# Side-chain requirements of a minibinder against a DUF5615 domain-containing protein

The site on this DUF5615 domain-containing protein posed a problem of mixed chemistry. Its helices presented aliphatic and aromatic side chains alongside charged ones, and its loops carried several acidic residues. A binder had to cover the nonpolar surface without stranding those charges away from water or a partner. All structures and outcomes were computed rather than measured, so every effect on binding is a prediction.

Target sequence: MSRFSEYEWHEFSEDEVPDMPPGPHKKLKIYADANIPRIVIEVLRATGIPTESAVETGLSTHPDENIYQQAKKRRRVLLTMDRDFWDDQKYPLQKGPGIIFVDIPPDQPEKAIAGLEIFWVLFAKYFPLDYWKGIKARITEYGFVIKCHTWEGRISEDEFRLMDDGKLLTRKLR

Starting 72-residue minibinder: MKIDFKALFKAVAEVLRKAGGRVFLIIADVDEEKQTIHIEFKDKEGNLLFIINGKANPDDPTKWTFTIEEVQ

Here is the predicted structure of the unmutated complex.
């Protein structure tokens, strides 16, 4: 049961934009998990986002923990299609790299591309790399969810959808 | 830099609606000194379909003007 209108779908407003700190911009950089289709990596690079691939670097044969540590070591946001990285019990927000979880099957790369491009033209391109160190994003073909810590130390989870009429709708999930 | 996100979102949504699923690549360039945003929308063949140009109003930099150009 929700008492607050923020938990229902409402139009995103300029009052809801967090302040960007002043200072130099460090642009978003990606470390892509092996399960990310090559065409997705190629599109990211074409949009000007530096992207390294776990396949291309060949640094580890170990499972998910190794790719996670490699993204941290390389100071890059982890791009993955493995739902385990959305689980905060297994991969806590505060201790990891930023994570972009593409919740779209790998045999549908056109949908992954569409979702990712909407996500950064609307959101990610405007935030410095350091802000990503406490953020997880879940990408679908219709929108995205952002998870981060609030000032009170709780996890805020907000869903966004861009509608055909130009409205960006949002709601808080927790 | 204080981007007018509501105006930006409306411009992007209008382009995507007009493009009818043709957009494959979106390239956004933000110029902080000029307070401008330039966004190119391309199809799978690399053809430029739409351009969005945004600029902060000199009298109120929190309000932006976005224009959409459909490339023939």
């Amino acid at each position: 049961m929700s008492r607050f209108s923020e938990y229902e779908w409402h139009e995103f407003s300029e009052d809801e934009v967090p302040d960007m700190p002043p200072g130099p911009h460090k642009k978003l950089k990606i470390y892509a998990d092996a399960n990310i289709p090559r065409i997705v990596i190629e599109v990211l690079r074409a949009t000007g986002i530096p992207t390294e691939s776990a396949v291309e670097t060949g640094l580890s044969t170990h499972p998910d923990e190794n790719i996670y540590q490699q993204a941290k070591k390389r100071r890059r946001v982890l791009l993955t299609m493995d739902r385990d990285f959305w689980d905060d019990q297994k991969y806590p927000l505060q201790k990891g790299p930023g994570i972009i979880f593409v919740d779209i099957p790998p045999d549908q790369p056109e949908k992954a591309i569409a979702g990712l491009e909407i996500f950064w033209v609307l959101f990610a391109k405007y935030f410095p790399l350091d802000y990503w160190k406490g953020i997880k994003a879940r990408i679908t073909e219709y929108g995205f969810v952002i998870k981060c810590h609030t000032w009170e130390g709780r996890i805020s989870e907000d869903e966004f959808r861009l509608m055909d009429d130009g409205k960006l709708l949002t709601r808080k999930l927790r | 830099m204080k981007i007018d996100f509501k105006a930006l979102f409306k411009a992007v949504a209008e382009v995507l609606r007009k493009a009818g699923g043709r957009v494959f690549l979106i390239i956004a360039d933000v110029d902080e000194e000029k307070q401008t945003i330039h966004i190119e929308f391309k199809d799978k063949e690399g053809n430029l379909l739409f351009i969005i140009n945004g600029k902060a109003n000199p009298d109120d930099p929190t309000k932006w003007t976005f224009t959409i150009e459909e490339v023939q």

Each step changed binder residues in the incumbent, the best design up to that point, and was compared with it.

Step 1. Val30Phe + Lys44Phe was predicted to weaken binding. In the binder's first strand, Phe30 lay against target Tyr126 as valine had, while loop position 44 gave up a faint contact with target Glu110. Binder Leu8, Val12 and Ile39 lost their packing against target Tyr126, Leu122 and Val121, respectively. The larger ring at position 30 may have wedged the surfaces apart, although the changes were not tested separately.

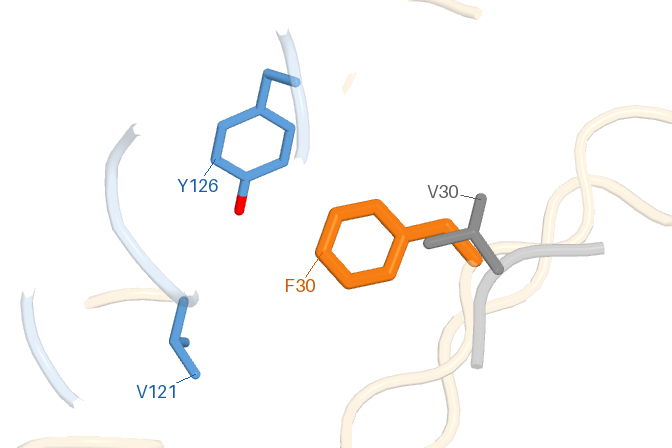
Val30Phe beside target Val121 and Tyr126, with the old side chain gray, the new one orange and target residues blue, as in all close-ups. These views use one predicted model apiece and draw its polar contacts as dashes; the text follows the consensus of the predictions, so the two can differ.

Step 2. With Asp4Gln, computed binding went up, and the variant became the incumbent. The loop aspartate had sat near the like charge of target Glu14, which the neutral glutamine only grazed. Binder Phe5 and Lys6 gained backbone hydrogen bonds to that glutamate, and Lys6 also packed against it. Removing the repulsion probably let the start of the binder's first helix settle closer.

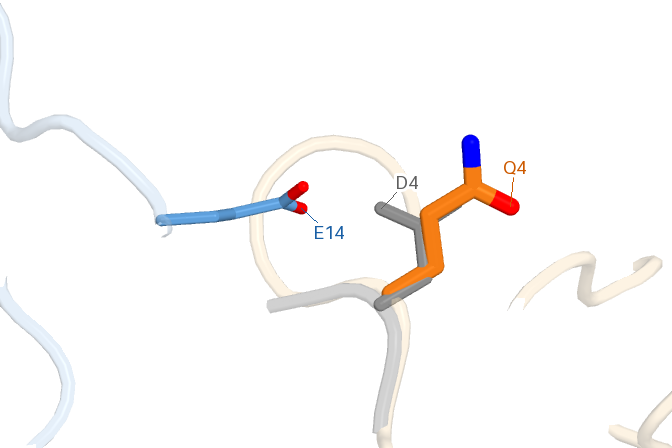
Asp4Gln beside target Glu14.

Step 3. Phe9Ile + Ile39Lys made the modelled interface deteriorate sharply. Binder Phe9 had reached from the helix to target Phe12, Leu122 and Leu168, and Ile39, in the second strand, had rested on target Val121. The variant could not be placed reliably. Either the smaller side chain or the charge beside a nonpolar surface could have been responsible.

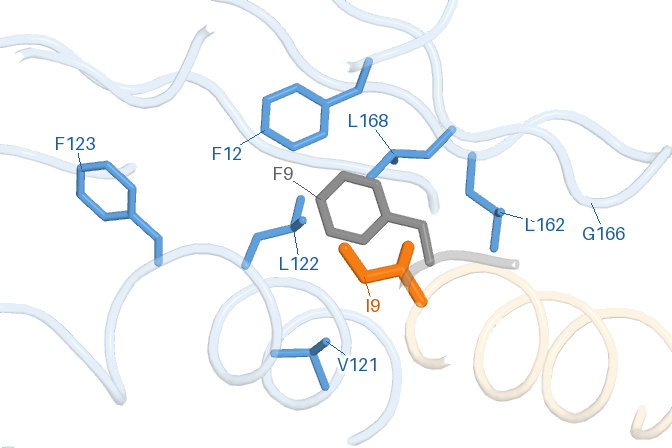
Phe9Ile among target residues including Phe12, Leu122 and Leu168.

Step 4. Phe24Tyr + Leu25Lys sent computed binding far down. In the binder's first strand, Phe24 had covered target Val43 and Ile113, and Leu25 had met target Ala46. No dependable bound arrangement emerged, possibly because a hydroxyl and an amine are costly to bury against these hydrocarbon side chains.

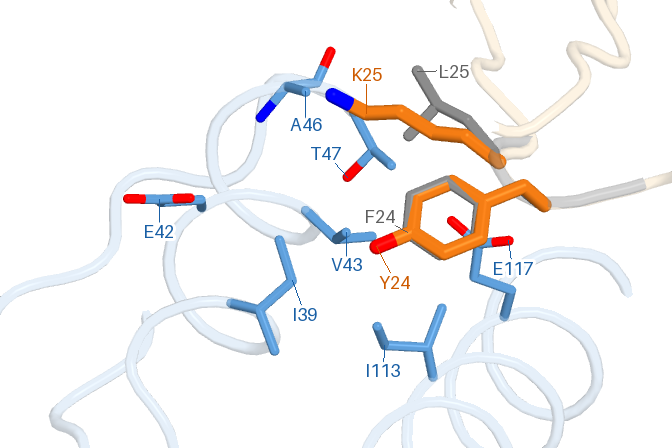
Phe24Tyr + Leu25Lys, laid onto the incumbent's pose, near target Val43, Ala46 and Ile113.

Step 5. Phe5Ile + Ile27Met was predicted to weaken binding greatly. The binder's helical Phe5 had packed against target Val17 and Tyr126, and its strand residue Ile27 against target Thr47. The variant's placement was uncertain. Both replacements were hydrophobic, which suggested that shape mattered at one or both positions.

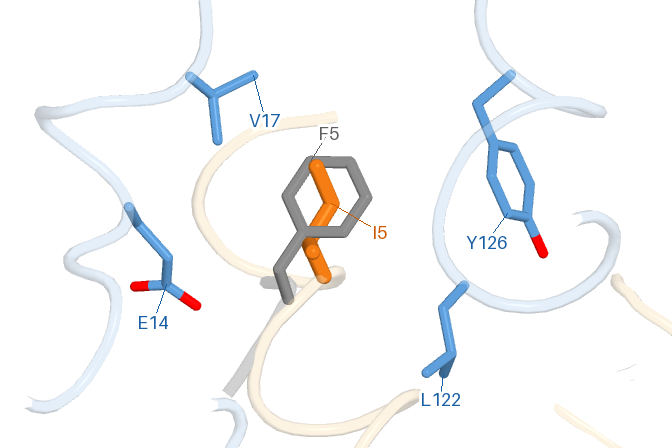
Phe5Ile near target Glu14, Val17, Leu122 and Tyr126.

Step 6. After Gln4Arg + Lys6Arg, the modelled interface deteriorated. Binder Arg4 formed a salt bridge with target Glu14, but Arg6 lost the backbone hydrogen bond and packing that lysine had made there, only brushing target Glu11 and Glu14. The new charge pair apparently did not repay that loss.

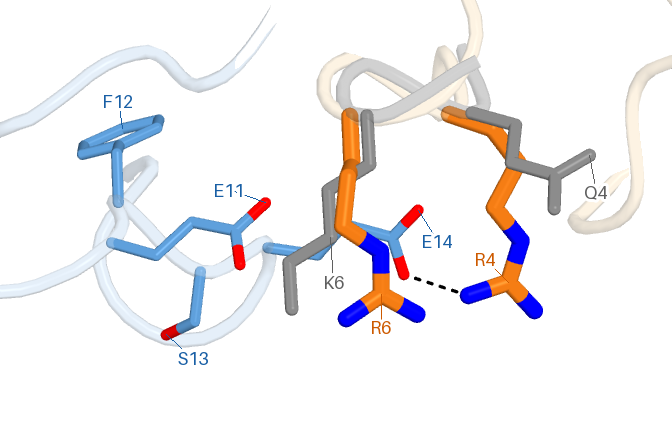
Gln4Arg + Lys6Arg beside the target segment from Glu11 to Glu14.

Step 7. Leu25Tyr lowered computed binding. The tyrosine kept the strand's contact with target Ala46 and added one with target Val43, so the contacts did not explain the decline.

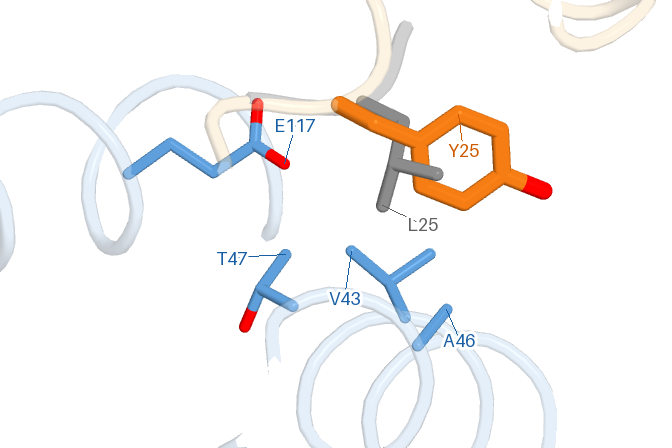
Leu25Tyr near target Val43, Ala46, Thr47 and Glu117.

Step 8. With Ile26Ala, computed binding fell steeply. Binder Ile26 had packed against target Glu117 and Val121 and made a backbone hydrogen bond to the glutamate. Alanine could in principle keep that bond, yet no reliable complex was obtained, implying that the larger side chain helped seat the strand.

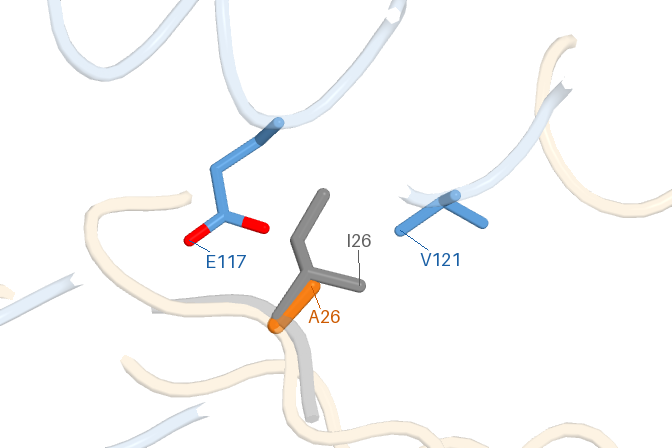
Ile26Ala beside target Glu117 and Val121.

Step 9. Ile3Leu + Phe24Lys caused a large deterioration of the modelled interface. Binder Ile3, in the opening loop, had touched target Tyr126, and the variant had no well-defined position. Lysine in place of the ring covering target Val43 and Ile113 seemed the likelier cause, but the conservative loop change could not be excluded.

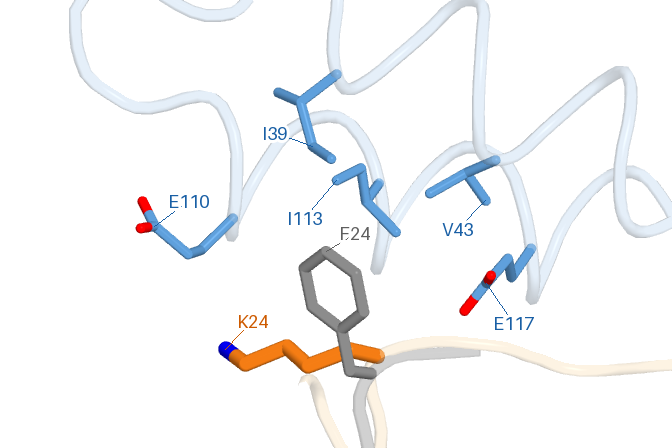
Phe24Lys near target Ile39, Val43 and Ile113.

Step 10. Leu25His was predicted to weaken binding severely, and its docking was unresolved. A polar imidazole may have suited target Ala46 less well than leucine did. Together with the tyrosine result, this suggested that the position favored aliphatic side chains over rings.

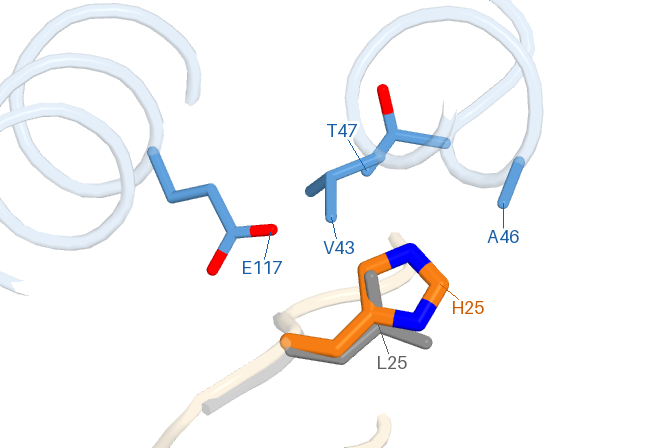
Leu25His near target Val43, Ala46, Thr47 and Glu117.

Step 11. For Ala13Arg + Leu25Lys, computed binding dropped by a wide margin. Binder Ala13 had sat against target Leu162, where a long charged side chain may not have fitted, and lysine again replaced the leucine facing target Ala46. The complex was too uncertain to interpret, and neither change was tested alone.

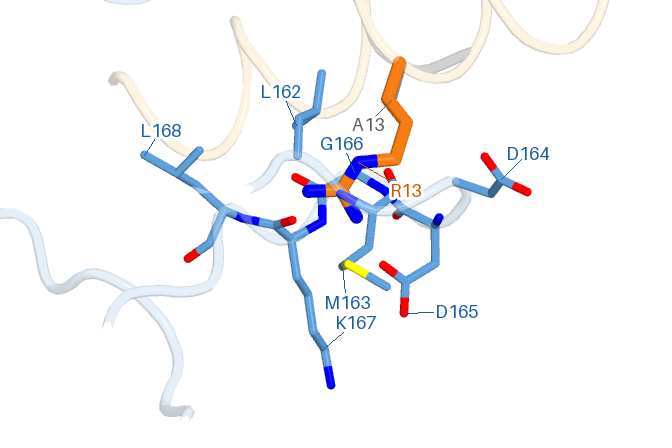
Ala13Arg, laid onto the incumbent's pose, beside target residues Leu162 to Leu168.

Step 12. Val12Thr + Ala28Val made the modelled interface deteriorate badly, leaving no trustworthy placement. Binder Val12 had packed from the helix against target Val121 and Leu122, and the strand's Ala28 had made a backbone hydrogen bond to target Lys125. A buried hydroxyl at 12 or awkward branching at 28 might account for the loss.

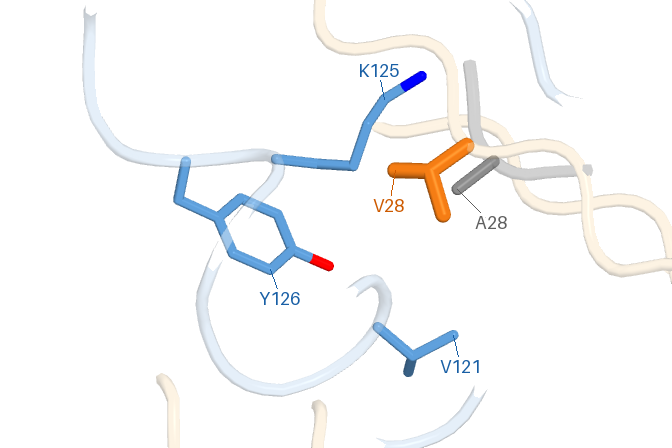
Ala28Val near target Val121, Lys125 and Tyr126.

Step 13. With Leu25Phe + Ile26Glu, computed binding went down sharply, and no reliable arrangement was found. Glutamate would have put a negative charge next to target Glu117 while removing nonpolar cover from target Val121. The ring facing target Ala46 may have added to the cost.

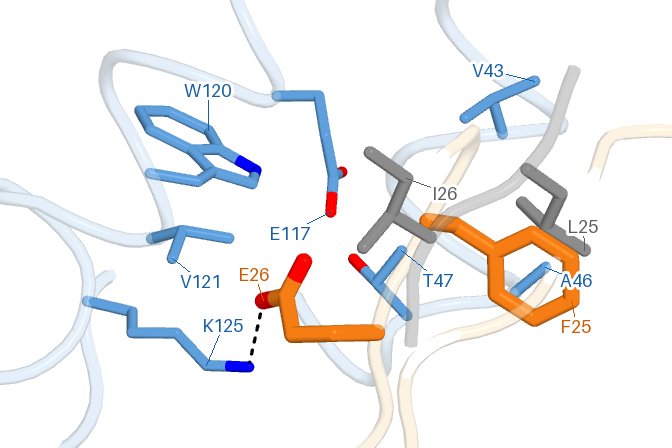
Leu25Phe + Ile26Glu near target Ala46, Glu117 and Val121.

Step 14. Gln4His + Ala13Tyr was predicted to weaken binding greatly. Binder Gln4 had only skimmed target Glu14, whereas Ala13 had packed against target Leu162. The variant's position was unclear, but crowding at 13 would fit both this result and the one with arginine there.

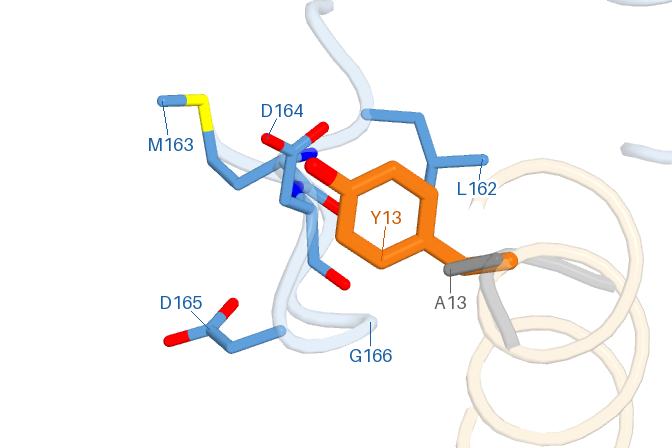
Ala13Tyr, laid onto the incumbent's pose, beside target residues Leu162 to Gly166.

Step 15. With Leu25Ile + Ala28Pro, the modelled interface improved, and both changes were carried forward. Binder Ile25 traded packing against target Ala46 for light touches on target Val43, Ala46, Thr47 and Glu117. Pro28 lost the backbone hydrogen bond to target Lys125 but packed against target Trp120, Val121 and Lys125, and binder Val30 now reached that lysine too. Proline's compact ring probably supplied nonpolar contact while restraining the backbone, in a way branched valine could not.

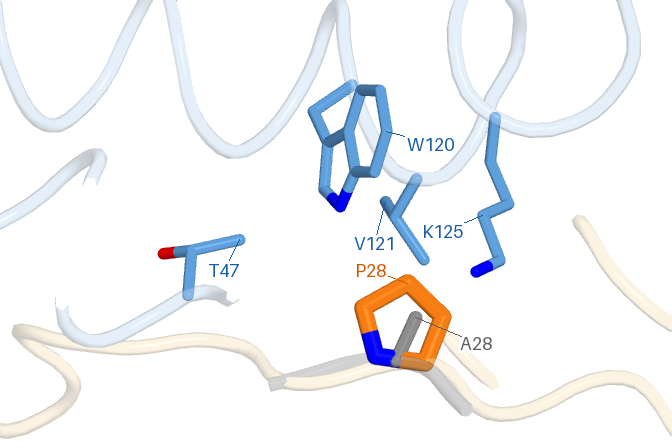
Ala28Pro near target Trp120, Val121 and Lys125.

Step 16. Pro28Ala brought computed binding far down. Alanine recovered the backbone hydrogen bond and still touched target Lys125, but the packing against target Trp120 and Val121 disappeared, as did binder Val30's contact with the lysine. Because Ile25 remained, this reversal isolated the proline, which appeared to be worth more than the hydrogen bond and was retained.

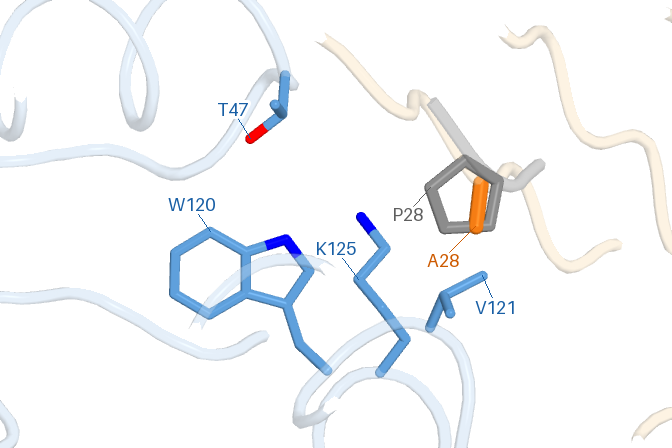
Pro28Ala near target Trp120, Val121 and Lys125.

Step 17. Ala7Arg + Phe9Trp was predicted to strengthen binding and became the incumbent. Binder position 7 made no persistent target contact before or after. Trp9 kept the contacts with target Phe12, Leu122 and Leu168, added target Glu14, Val17 and Phe123, and hydrogen-bonded to the backbone of target Leu122. Binder Lys6 also gained a salt bridge with target Glu11. The indole's larger surface and NH donor offered a plausible explanation, though a contribution from Arg7 could not be ruled out.

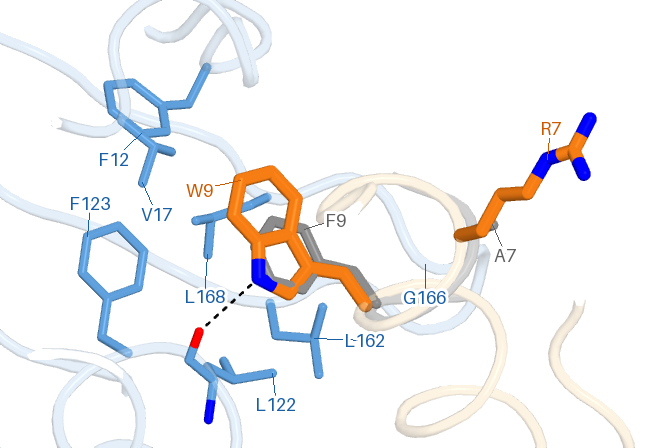
Ala7Arg + Phe9Trp with target residues including Phe12, Val17, Leu122, Phe123 and Leu168.

The design from step 17 was the best overall, carrying Asp4Gln + Ala7Arg + Phe9Trp + Leu25Ile + Ala28Pro. Its computed binding was far above that of the starting design, and its interface was modelled with confidence.

Final sequence: MKIQFKRLWKAVAEVLRKAGGRVFIIIPDVDEEKQTIHIEFKDKEGNLLFIINGKANPDDPTKWTFTIEEVQ

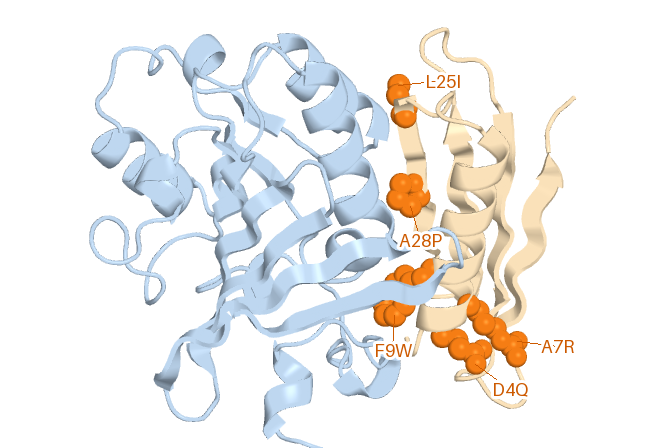
The final complex, with the target pale blue, the binder pale orange and side chains that differ from the start as orange spheres.

The predictions favored a hydrophobic binder face built mainly from the first helix and first strand. On the helix, they favored aromatic residues at 5 and 9, with tryptophan at 9 in the best design, nonpolar valine at 12 and small alanine at 13. On the strand, they favored phenylalanine at 24, an aliphatic residue at 25, isoleucine at 26, proline at 28 and valine at 30. At the edge, they favored neutral glutamine over aspartate at 4, with Lys6 pairing with target Glu11. Single changes supported the preferences at 4, 25, 26 and 28, while the rest were inferred from pairs.

The predictions disfavored acidic side chains near target Glu14 or Glu117, polar or charged groups on the hydrophobic face, rings at binder position 25, bulk at 13 or 30, and trimming 26 or 28 to alanine.